# Mutating an antibody Fv against the KH domain of ribosomal protein uS3

The target is the type-2 KH domain of small ribosomal subunit protein uS3 from Thermotoga maritima: IRKIIKNKYYHAGISEIYVERPDAERINITVKTARPGIIIGRKGSEITSLREELERKFNRRVVINIEEIK

The starting binder is an antibody Fv: VH: EVQLLESGGGLVQPGGSLRLSCAASGFTIFIEEMSWVRQAPGKGLEWVSSIVQYGPKAYYADSVKGRFTISRDNSKNTLYLQMNSLRAEDTAVYYCARDVDGSKYAKDKRAVWGQGTTVTVSS VL: QAVLTQPASLSASPGASASLTCTLRSGINVGRYSIYWYQQKPGSPPQYLLRYYTDSNKQQGSGVPSRFSGSKDASANAGILLISGLQSEDEADYYCMIWRSNIYVFGGGTKLTVL

Predicted starting complex, target first:
Amino acid sequence: IRKIIKNKYYHAGISEIYVERPDAERINITVKTARPGIIIGRKGSEITSLREELERKFNRRVVINIEEIK
Amino acid sequence: EVQLLESGGGLVQPGGSLRLSCAASGFTIFIEEMSWVRQAPGKGLEWVSSIVQYGPKAYYADSVKGRFTISRDNSKNTLYLQMNSLRAEDTAVYYCARDVDGSKYAKDKRAVWGQGTTVTVSS
Amino acid sequence: QAVLTQPASLSASPGASASLTCTLRSGINVGRYSIYWYQQKPGSPPQYLLRYYTDSNKQQGSGVPSRFSGSKDASANAGILLISGLQSEDEADYYCMIWRSNIYVFGGGTKLTVL
Repeated sequence: IRKIIKNKYYHAGISEIYVERPDAERINITVKTARPGIIIGRKGSEITSLREELERKFNRRVVINIEEIK
Repeated sequence: EVQLLESGGGLVQPGGSLRLSCAASGFTIFIEEMSWVRQAPGKGLEWVSSIVQYGPKAYYADSVKGRFTISRDNSKNTLYLQMNSLRAEDTAVYYCARDVDGSKYAKDKRAVWGQGTTVTVSS
Repeated sequence: QAVLTQPASLSASPGASASLTCTLRSGINVGRYSIYWYQQKPGSPPQYLLRYYTDSNKQQGSGVPSRFSGSKDASANAGILLISGLQSEDEADYYCMIWRSNIYVFGGGTKLTVL
């Protein structure tokens, strides 16, 4: 998971990516970034594509939290 | 400050319709998983519906599937529950909630509940 | 048969401990699910307390005292909320919840009385 996000958004100034599995059916991801708009995209288009890709790959519900670092 | 404020409840006859609104302030509902949870008088909590982050994809309890529709208007930062074909068993206080993410890494994202709006379905 | 079953009421003395159980339906293994706990006082919406999956995978709600803790009893197929050092303000309704198959499921709730 971390490699997918880093490779796709290397220009977003990502400082940390946390991956947590709250249980057997879910994945929660927290991305700390200097440039959240790059990962979210226009009207959430980029992050929706990312979430759906990860859900298909891992067959789990995925939640992605984007936190801005300053 | 993060707040949720429900409105649109009232008295309606069986078979009728209502639309509940939930105005959010202090955060953007588009980026969150949002839910409606109801509580019948003197009863426990019942999850009704959720809408995923960023998209219109939604999930419903079997008891409301086909009759209720969750949606949001991102320009108004408002969550909706359209309730059709109402029944007596739909009588409840309806809460709007930002789902708890349960992550130890996103500790500032707290579960938030509104104060609720009351729907009464009665002849 | 309910997915989550909680006893309707429980009483305990101030300063003592209360152990609230949330039993999953036969065929649904408690080990696969995070158990979420909520507190509700009369006239108020519910408040999130904590999530427990395993000892290394859990989360305390913001501002929730450490005397609230979660665990599981695998032999009973149950999640457990432990409230130690009971105080009068702990008198409330307590709900458990799981996320399963894209939906949230609540238990029926336990009314805790602090005598």

Binder residues carry the prefix H: (heavy) or L: (light), and target residues carry none. Numbering is sequential along each chain.

The site spans a sheet, a loop and a helical flank. CDR-H3 lies across the sheet at Tyr18, Glu20, Asn28 and Asn65. The light chain surrounds the acidic loop from Arg21 to Glu25 and the adjoining Arg26, while CDR-H1 and CDR-H2 reach Lys43, Ile47, Arg51 and Arg61. All structures and binding outcomes here are computed, not measured.

## 1. H:Q53L, L:Y53N and L:N102Q

H:Gln53 hydrogen-bonds to the Ile64 backbone, L:Tyr53 rests on Pro22 and Asp23, and L:Asn102 grazes Arg61. Put simply, these mutations are predicted to loosen binding. H:Leu53 moves to Ile47, and L:Asn53 bonds to the Pro22 backbone. Leucine's nonpolar side chain may suit the strand edge poorly. The starting Fv remains the working design.

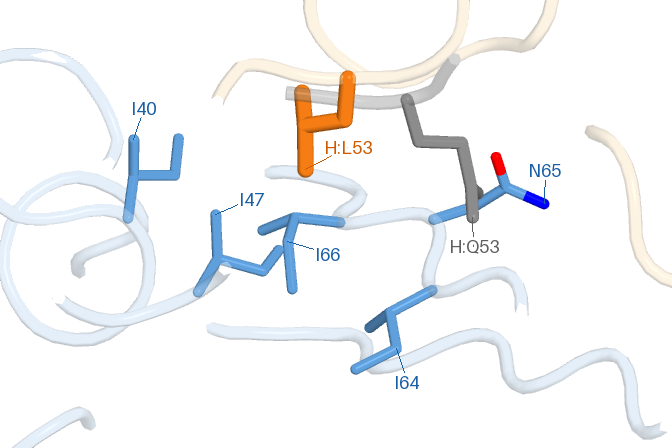
H:Q53L near Ile47 and Ile64, with the old binder overlaid on the new pose (old side chain gray, new orange, target blue). Throughout, dashed lines are the polar contacts of just the one model drawn; the text counts only contacts that most of the models share.

## 2. L:R32L, L:Y36I and L:N57D

L:Arg32 holds Ala24, L:Tyr36 engages Arg26, and L:Asn57 bonds to the Arg21 backbone. Introducing these mutations brings a steep decline in predicted binding. No reliable pose emerges, so the cause cannot be traced to any contact.

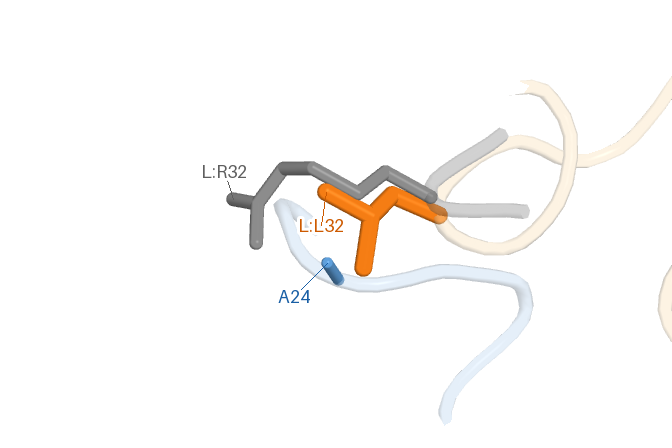
L:R32L beside Ala24, overlaid on the earlier pose.

## 3. H:G102P, L:W99F and L:I103K

H:Gly102 brushes Glu20, L:Trp99 lies against Glu25, Arg26 and Arg61, and L:Ile103 has no regular partner. The predicted effect is strongly unfavorable. The variant cannot be placed with confidence; proline might distort CDR-H3, but this is conjecture.

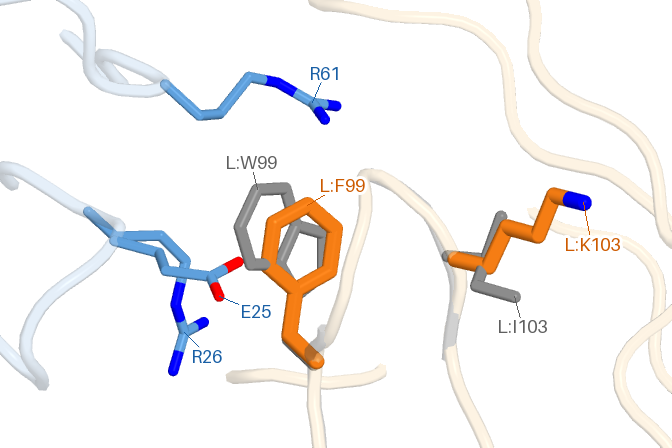
L:W99F and L:I103K with Glu25, Arg26 and Arg61, overlaid on the earlier pose.

## 4. H:S103H, L:Y33K and L:S34N

H:Ser103 hydrogen-bonds to Glu20, L:Tyr33 to Glu25, and L:Ser34 to Pro22 and Asp23. Following these mutations, the modelled complex is less stable. L:Lys33 forms a salt bridge with Glu25, but L:Asn34 loses Asp23 and H:His103 shifts to Asn28 and Val63. Neighboring CDR-H3 hydrogen bonds also disappear, suggesting that histidine is too bulky here.

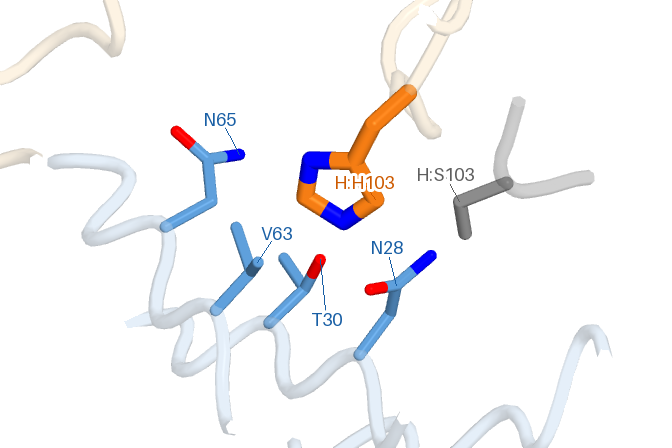
H:S103H near Asn28 and Val63, with the old binder overlaid on the new pose.

## 5. L:R32F and L:W99D

L:Arg32 pairs backbones with Ala24, while L:Trp99 covers Glu25, Arg26 and Arg61. Judged against the working design, this variant's predicted hold is far looser. Its pose is uncertain, although aspartate plausibly removes useful surface and repels Glu25.

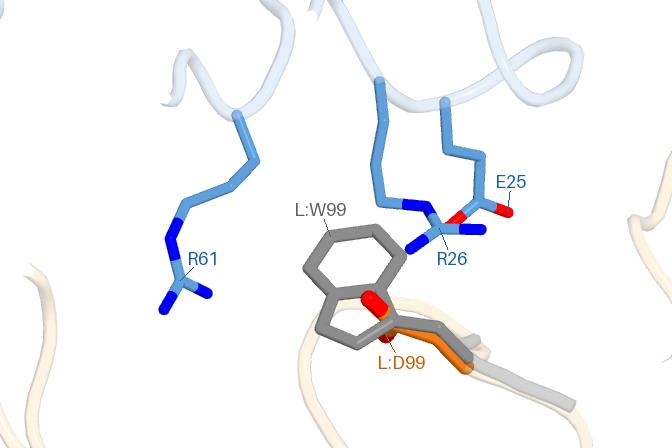
L:W99D with Glu25, Arg26 and Arg61, overlaid on the earlier pose.

## 6. H:V52S, H:Y105R and L:S101L

H:Val52 skims Arg51 and Arg61, H:Tyr105 rests on Tyr18 and Glu20, and the L:Ser101 backbone bonds to Glu25. Predicted binding seems about level with the working design, which is retained. H:Arg105 keeps both partners. L:Leu101 releases Glu25, but a new salt bridge from L:Arg32 may compensate.

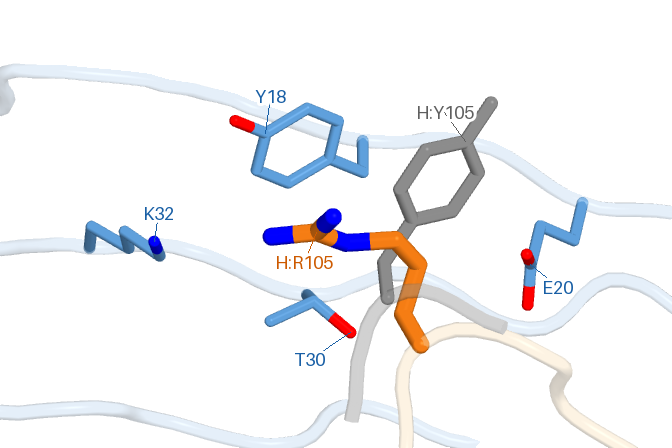
H:Y105R beside Tyr18 and Glu20.

## 7. H:Y105H, L:Y33R and L:S101E

H:Tyr105 covers Tyr18 and Glu20, while L:Tyr33 and L:Ser101 both bond to Glu25. In short, the variant is predicted to stick much as before, and it is set aside. H:His105 meets Tyr18 and Thr30. A salt bridge from L:Arg33 to Glu25 perhaps offsets hydrogen bonds lost at L:101 and in CDR-H3.

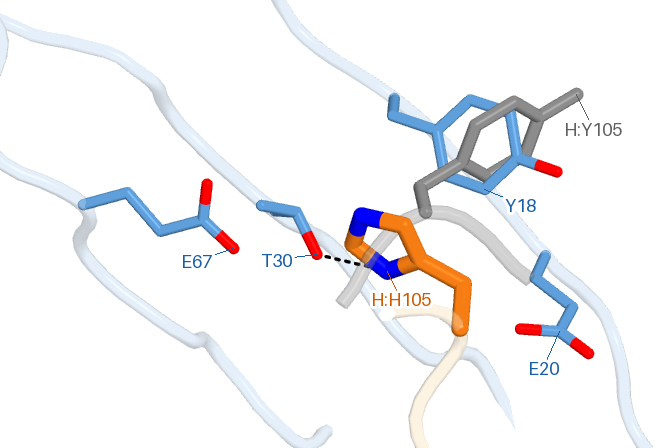
H:Y105H near Tyr18, Glu20 and Thr30.

## 8. H:A106P, L:Y36M and L:N57H

H:Ala106 lightly touches Thr30, Asn65 and Glu67; L:Tyr36 bonds to Arg26, and L:Asn57 to the Arg21 backbone. These mutations yield a decline in computed binding. L:Met36 and L:His57 only graze their partners, and H:Pro106 has none. The loss of hydrogen bonds from both chains probably outweighs new salt bridges elsewhere.

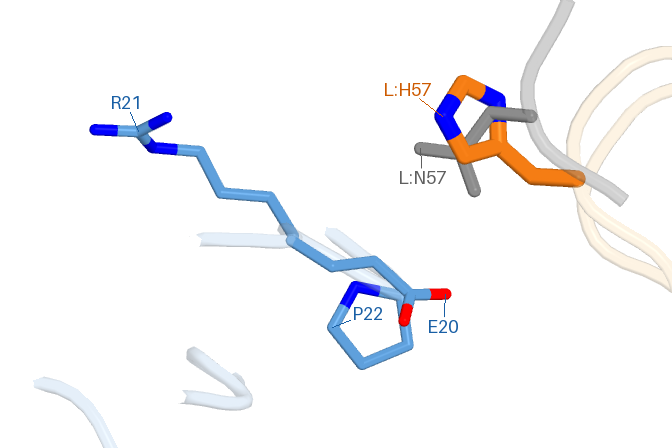
L:N57H beside Glu20, Arg21 and Pro22.

## 9. H:S103N, L:Y33N and L:R100G

H:Ser103 bonds to Glu20, and L:Tyr33 to Glu25, which L:Arg100 also brushes. For this combination the prediction is highly unfavorable. Both glutamates may lose their partners, but there is no dependable pose to confirm it.

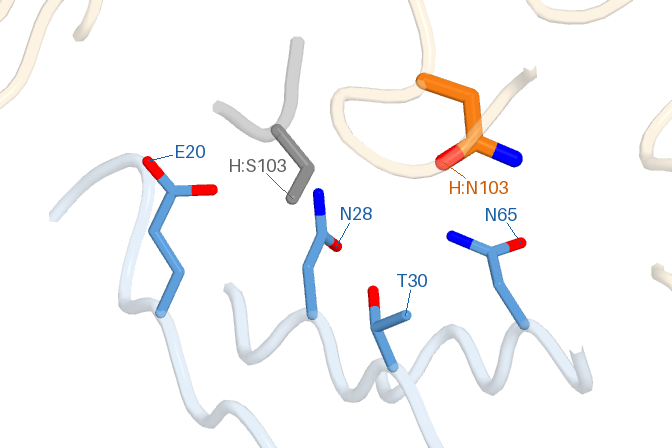
H:S103N near Glu20, Asn28 and Thr30, overlaid on the earlier pose.

## 10. H:Y105H and L:Y36Q

H:Tyr105 lies on Tyr18 and Glu20, and L:Tyr36 holds Arg26. After both mutations, the complex is predicted to be more stable, and this becomes the working design. H:His105 keeps the same partners. L:Gln36 releases Arg26, which pairs with H:Glu33 instead. That salt bridge may help, although neither mutation is tested alone.

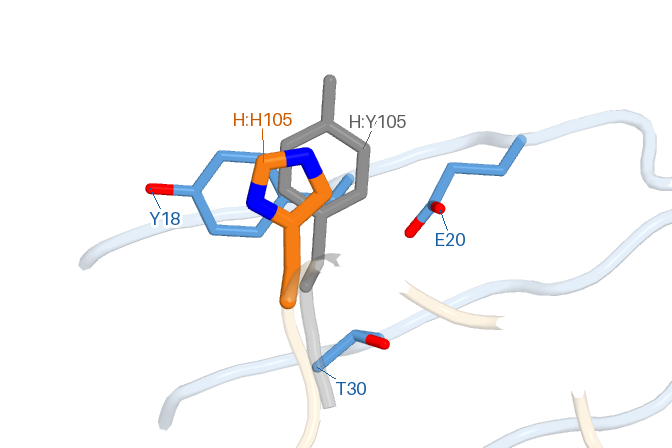
H:Y105H against Tyr18, Glu20 and Thr30.

## 11. H:Q53D, L:Y53H and L:Y104W

H:Gln53 contacts Val63 and Ile64, L:Tyr53 covers Pro22 and Asp23, and L:Tyr104 grazes Arg26. Relative to the working design, the modelled hold is looser. H:Asp53 forms a salt bridge with Arg51, L:His53 keeps only Asp23, and L:Trp104 has no lasting contact. Lost packing, including that of H:Phe30 on Lys43 and Gly44, may be responsible.

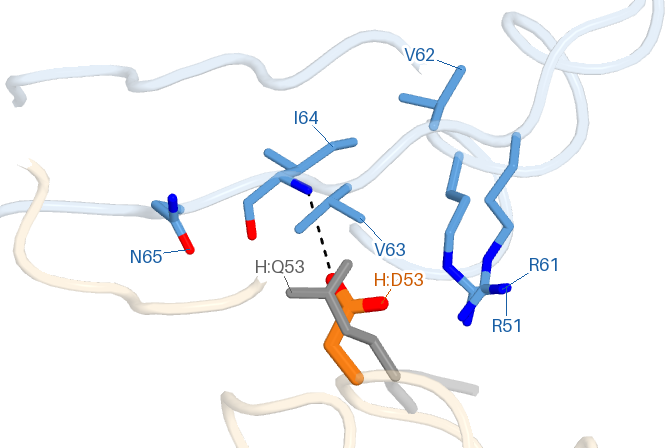
H:Q53D near Arg51, Val63 and Ile64.

## 12. H:H105Y, L:Y33R and L:I103K

H:His105 meets Tyr18 and Glu20, L:Tyr33 bonds to Glu25, and L:Ile103 is unengaged. Predicted affinity appears lower than for the working design. H:Tyr105 adds Val19 and L:Arg33 pairs with Glu25, but the bridge from H:Glu33 to Arg26 and some CDR-H2 contacts disappear. Local gains may thus come at the expense of the wider fit.

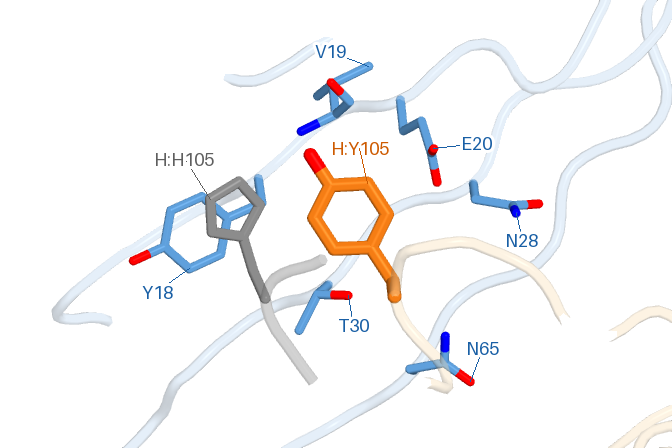
H:H105Y near Tyr18, Val19 and Glu20, with the old binder overlaid on the new pose.

## 13. H:Q53E, H:G102S and H:A106F

H:Gln53 contacts Val63 and Ile64, H:Gly102 skims Glu20 and Asn28, and H:Ala106 rests on Asn65. Put simply, predicted binding hardly changes, and the working design stands. H:Glu53 bonds to Arg51 through its backbone, H:Ser102 is unengaged, and H:Phe106 turns to Tyr18, apparently an even exchange.

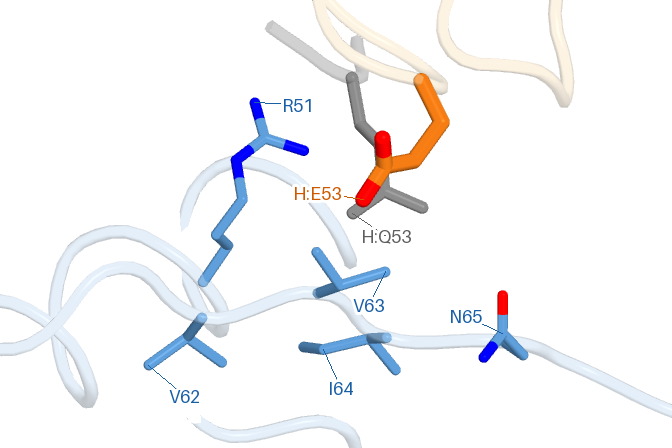
H:Q53E near Arg51, Val63 and Ile64.

## 14. H:E32R, L:Q36Y and L:W99F

H:Glu32 and L:Gln36 lack steady partners, while L:Trp99 covers Glu25, Arg26 and Arg61. Introducing these mutations improves predicted binding, and all are carried forward. L:Tyr36 regains Arg26, and L:Phe99 keeps the tryptophan's partners. L:Tyr33 and L:Ser34 gain contacts, suggesting a closer fit around the loop; H:Arg32 remains unengaged. Phenylalanine is therefore acceptable here, despite its presence in variant 3.

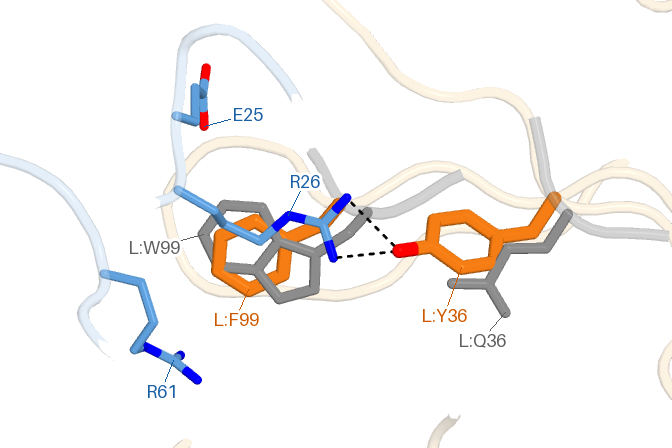
L:W99F and L:Q36Y with Glu25, Arg26 and Arg61.

## 15. H:D101P, L:Y33L and L:Y53G

H:Asp101 bonds to Asn28 and Asn65, L:Tyr33 bonds to Glu25, and L:Tyr53 covers Pro22 and Asp23. The predicted effect is essentially neutral, and the variant is not adopted. L:Leu33 still lies against Glu25, while H:Pro101 and L:Gly53 make only glancing contact. New hydrogen bonds from other residues to Asn28, Asp23 and Pro22 may compensate.

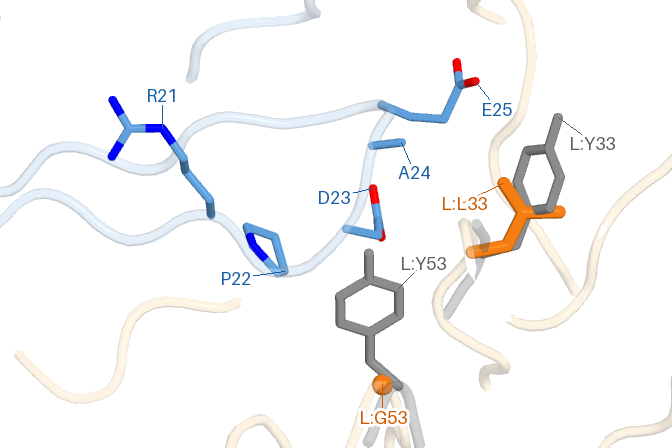
L:Y53G and L:Y33L along the loop from Arg21 to Glu25.

## 16. H:V52I, L:S34F and L:F99V

H:Val52 rests on Arg51, L:Ser34 bonds to Pro22 and Asp23, and L:Phe99 spans Glu25, Arg26 and Arg61. Following these mutations, the modelled complex is much less stable. H:Ile52 keeps Arg51, but L:Phe34 loses both hydrogen bonds and L:Val99 reaches only Arg26. The likely problem is too much bulk at L:34, too little at L:99, or both.

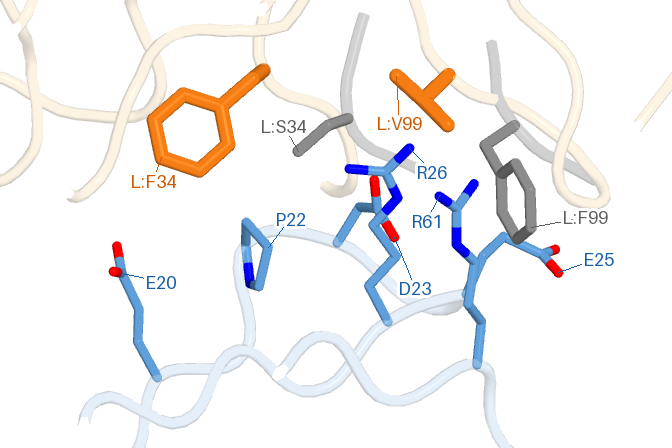
L:F99V and L:S34F with Pro22, Asp23, Arg26 and Arg61.

## 17. H:D99F, H:D101N and H:A106V

H:Asp99 is unengaged, H:Asp101 bonds to Asn28 and Asn65, and H:Ala106 grazes Asn65 and Glu67. Judged against the working design, the predicted hold is firmer, and this variant replaces it. H:Asn101 keeps both bonds, H:Val106 settles against Asn65 and Glu67, and H:Phe99 finds no partner. H:His105 also gains Glu20 and Lys32. Fuller packing and less negative charge near the sheet's glutamates may both contribute.

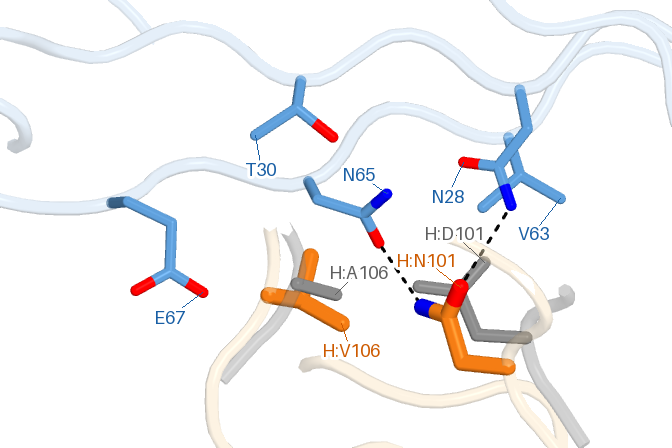
H:D101N and H:A106V near Asn28, Asn65 and Glu67.

## 18. H:Q53D, H:H105Y and H:V106A

H:Gln53 contacts Val63 and Ile64, H:His105 covers Tyr18, Glu20 and Thr30, and H:Val106 meets Asn65 and Glu67. Computed binding seems about level with the working design, which is kept. H:Asp53 and H:Tyr105 preserve those contacts. H:Ala106 loses Glu67, but H:Lys107 takes it up, which may explain the tolerance.

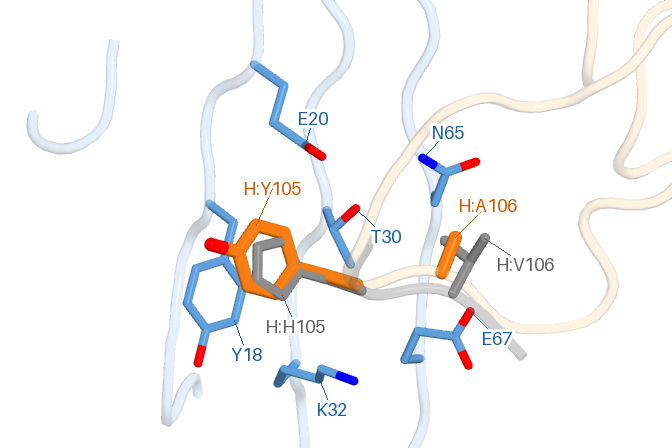
H:H105Y and H:V106A with Tyr18, Glu20, Asn65 and Glu67.

## What the target asks of a binder

The best design overall is variant 17: VH: EVQLLESGGGLVQPGGSLRLSCAASGFTIFIREMSWVRQAPGKGLEWVSSIVQYGPKAYYADSVKGRFTISRDNSKNTLYLQMNSLRAEDTAVYYCARFVNGSKHVKDKRAVWGQGTTVTVSS VL: QAVLTQPASLSASPGASASLTCTLRSGINVGRYSIYWYQQKPGSPPQYLLRYYTDSNKQQGSGVPSRFSGSKDASANAGILLISGLQSEDEADYYCMIFRSNIYVFGGGTKLTVL

It carries H:E32R, H:D99F, H:D101N, H:Y105H, H:A106V and L:W99F. Its predicted binding is far better than that of the starting Fv, and its interface is modelled with confidence.

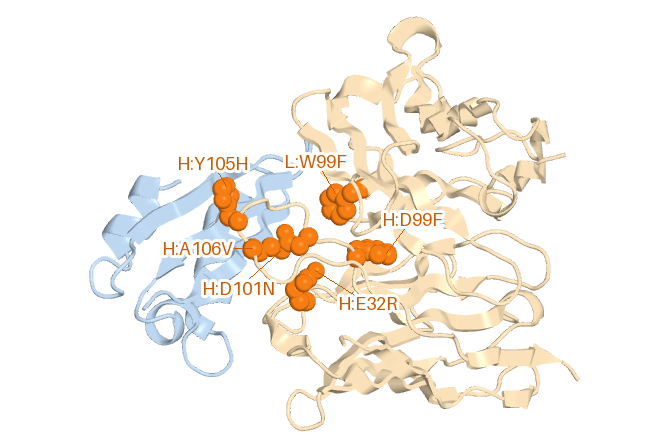
The final complex, with the target pale blue, the binder pale orange and mutated side chains as orange spheres.

Because mutations always come in groups, preferences at single positions are inferences. Around the acidic loop, the predictions favor L:Arg32 at Ala24, a small hydrogen-bonding L:Ser34 at Pro22 and Asp23, and L:Asn57 at Arg21. They also favor an aromatic residue at L:99 against Arg26 and Arg61. L:Tyr36 suits Arg26, though glutamine serves when that arginine pairs with H:Glu33.

On the sheet, they favor a small polar H:Ser103 at Glu20, a neutral amide at H:101 between Asn28 and Asn65, and a compact nonpolar residue at H:106. H:Gln53 secures the strand edge, where acidic replacements are sometimes tolerated. H:Phe30 and H:Tyr54 cover the helical flank but are never varied. H:105 accepts histidine, tyrosine or arginine, depending on context.

The predictions discourage enlarging L:Ser34 or H:Ser103, replacing L:Arg32 or L:Asn57, and removing the ring at L:99. Added salt bridges are no dependable substitute for existing packing and hydrogen bonds.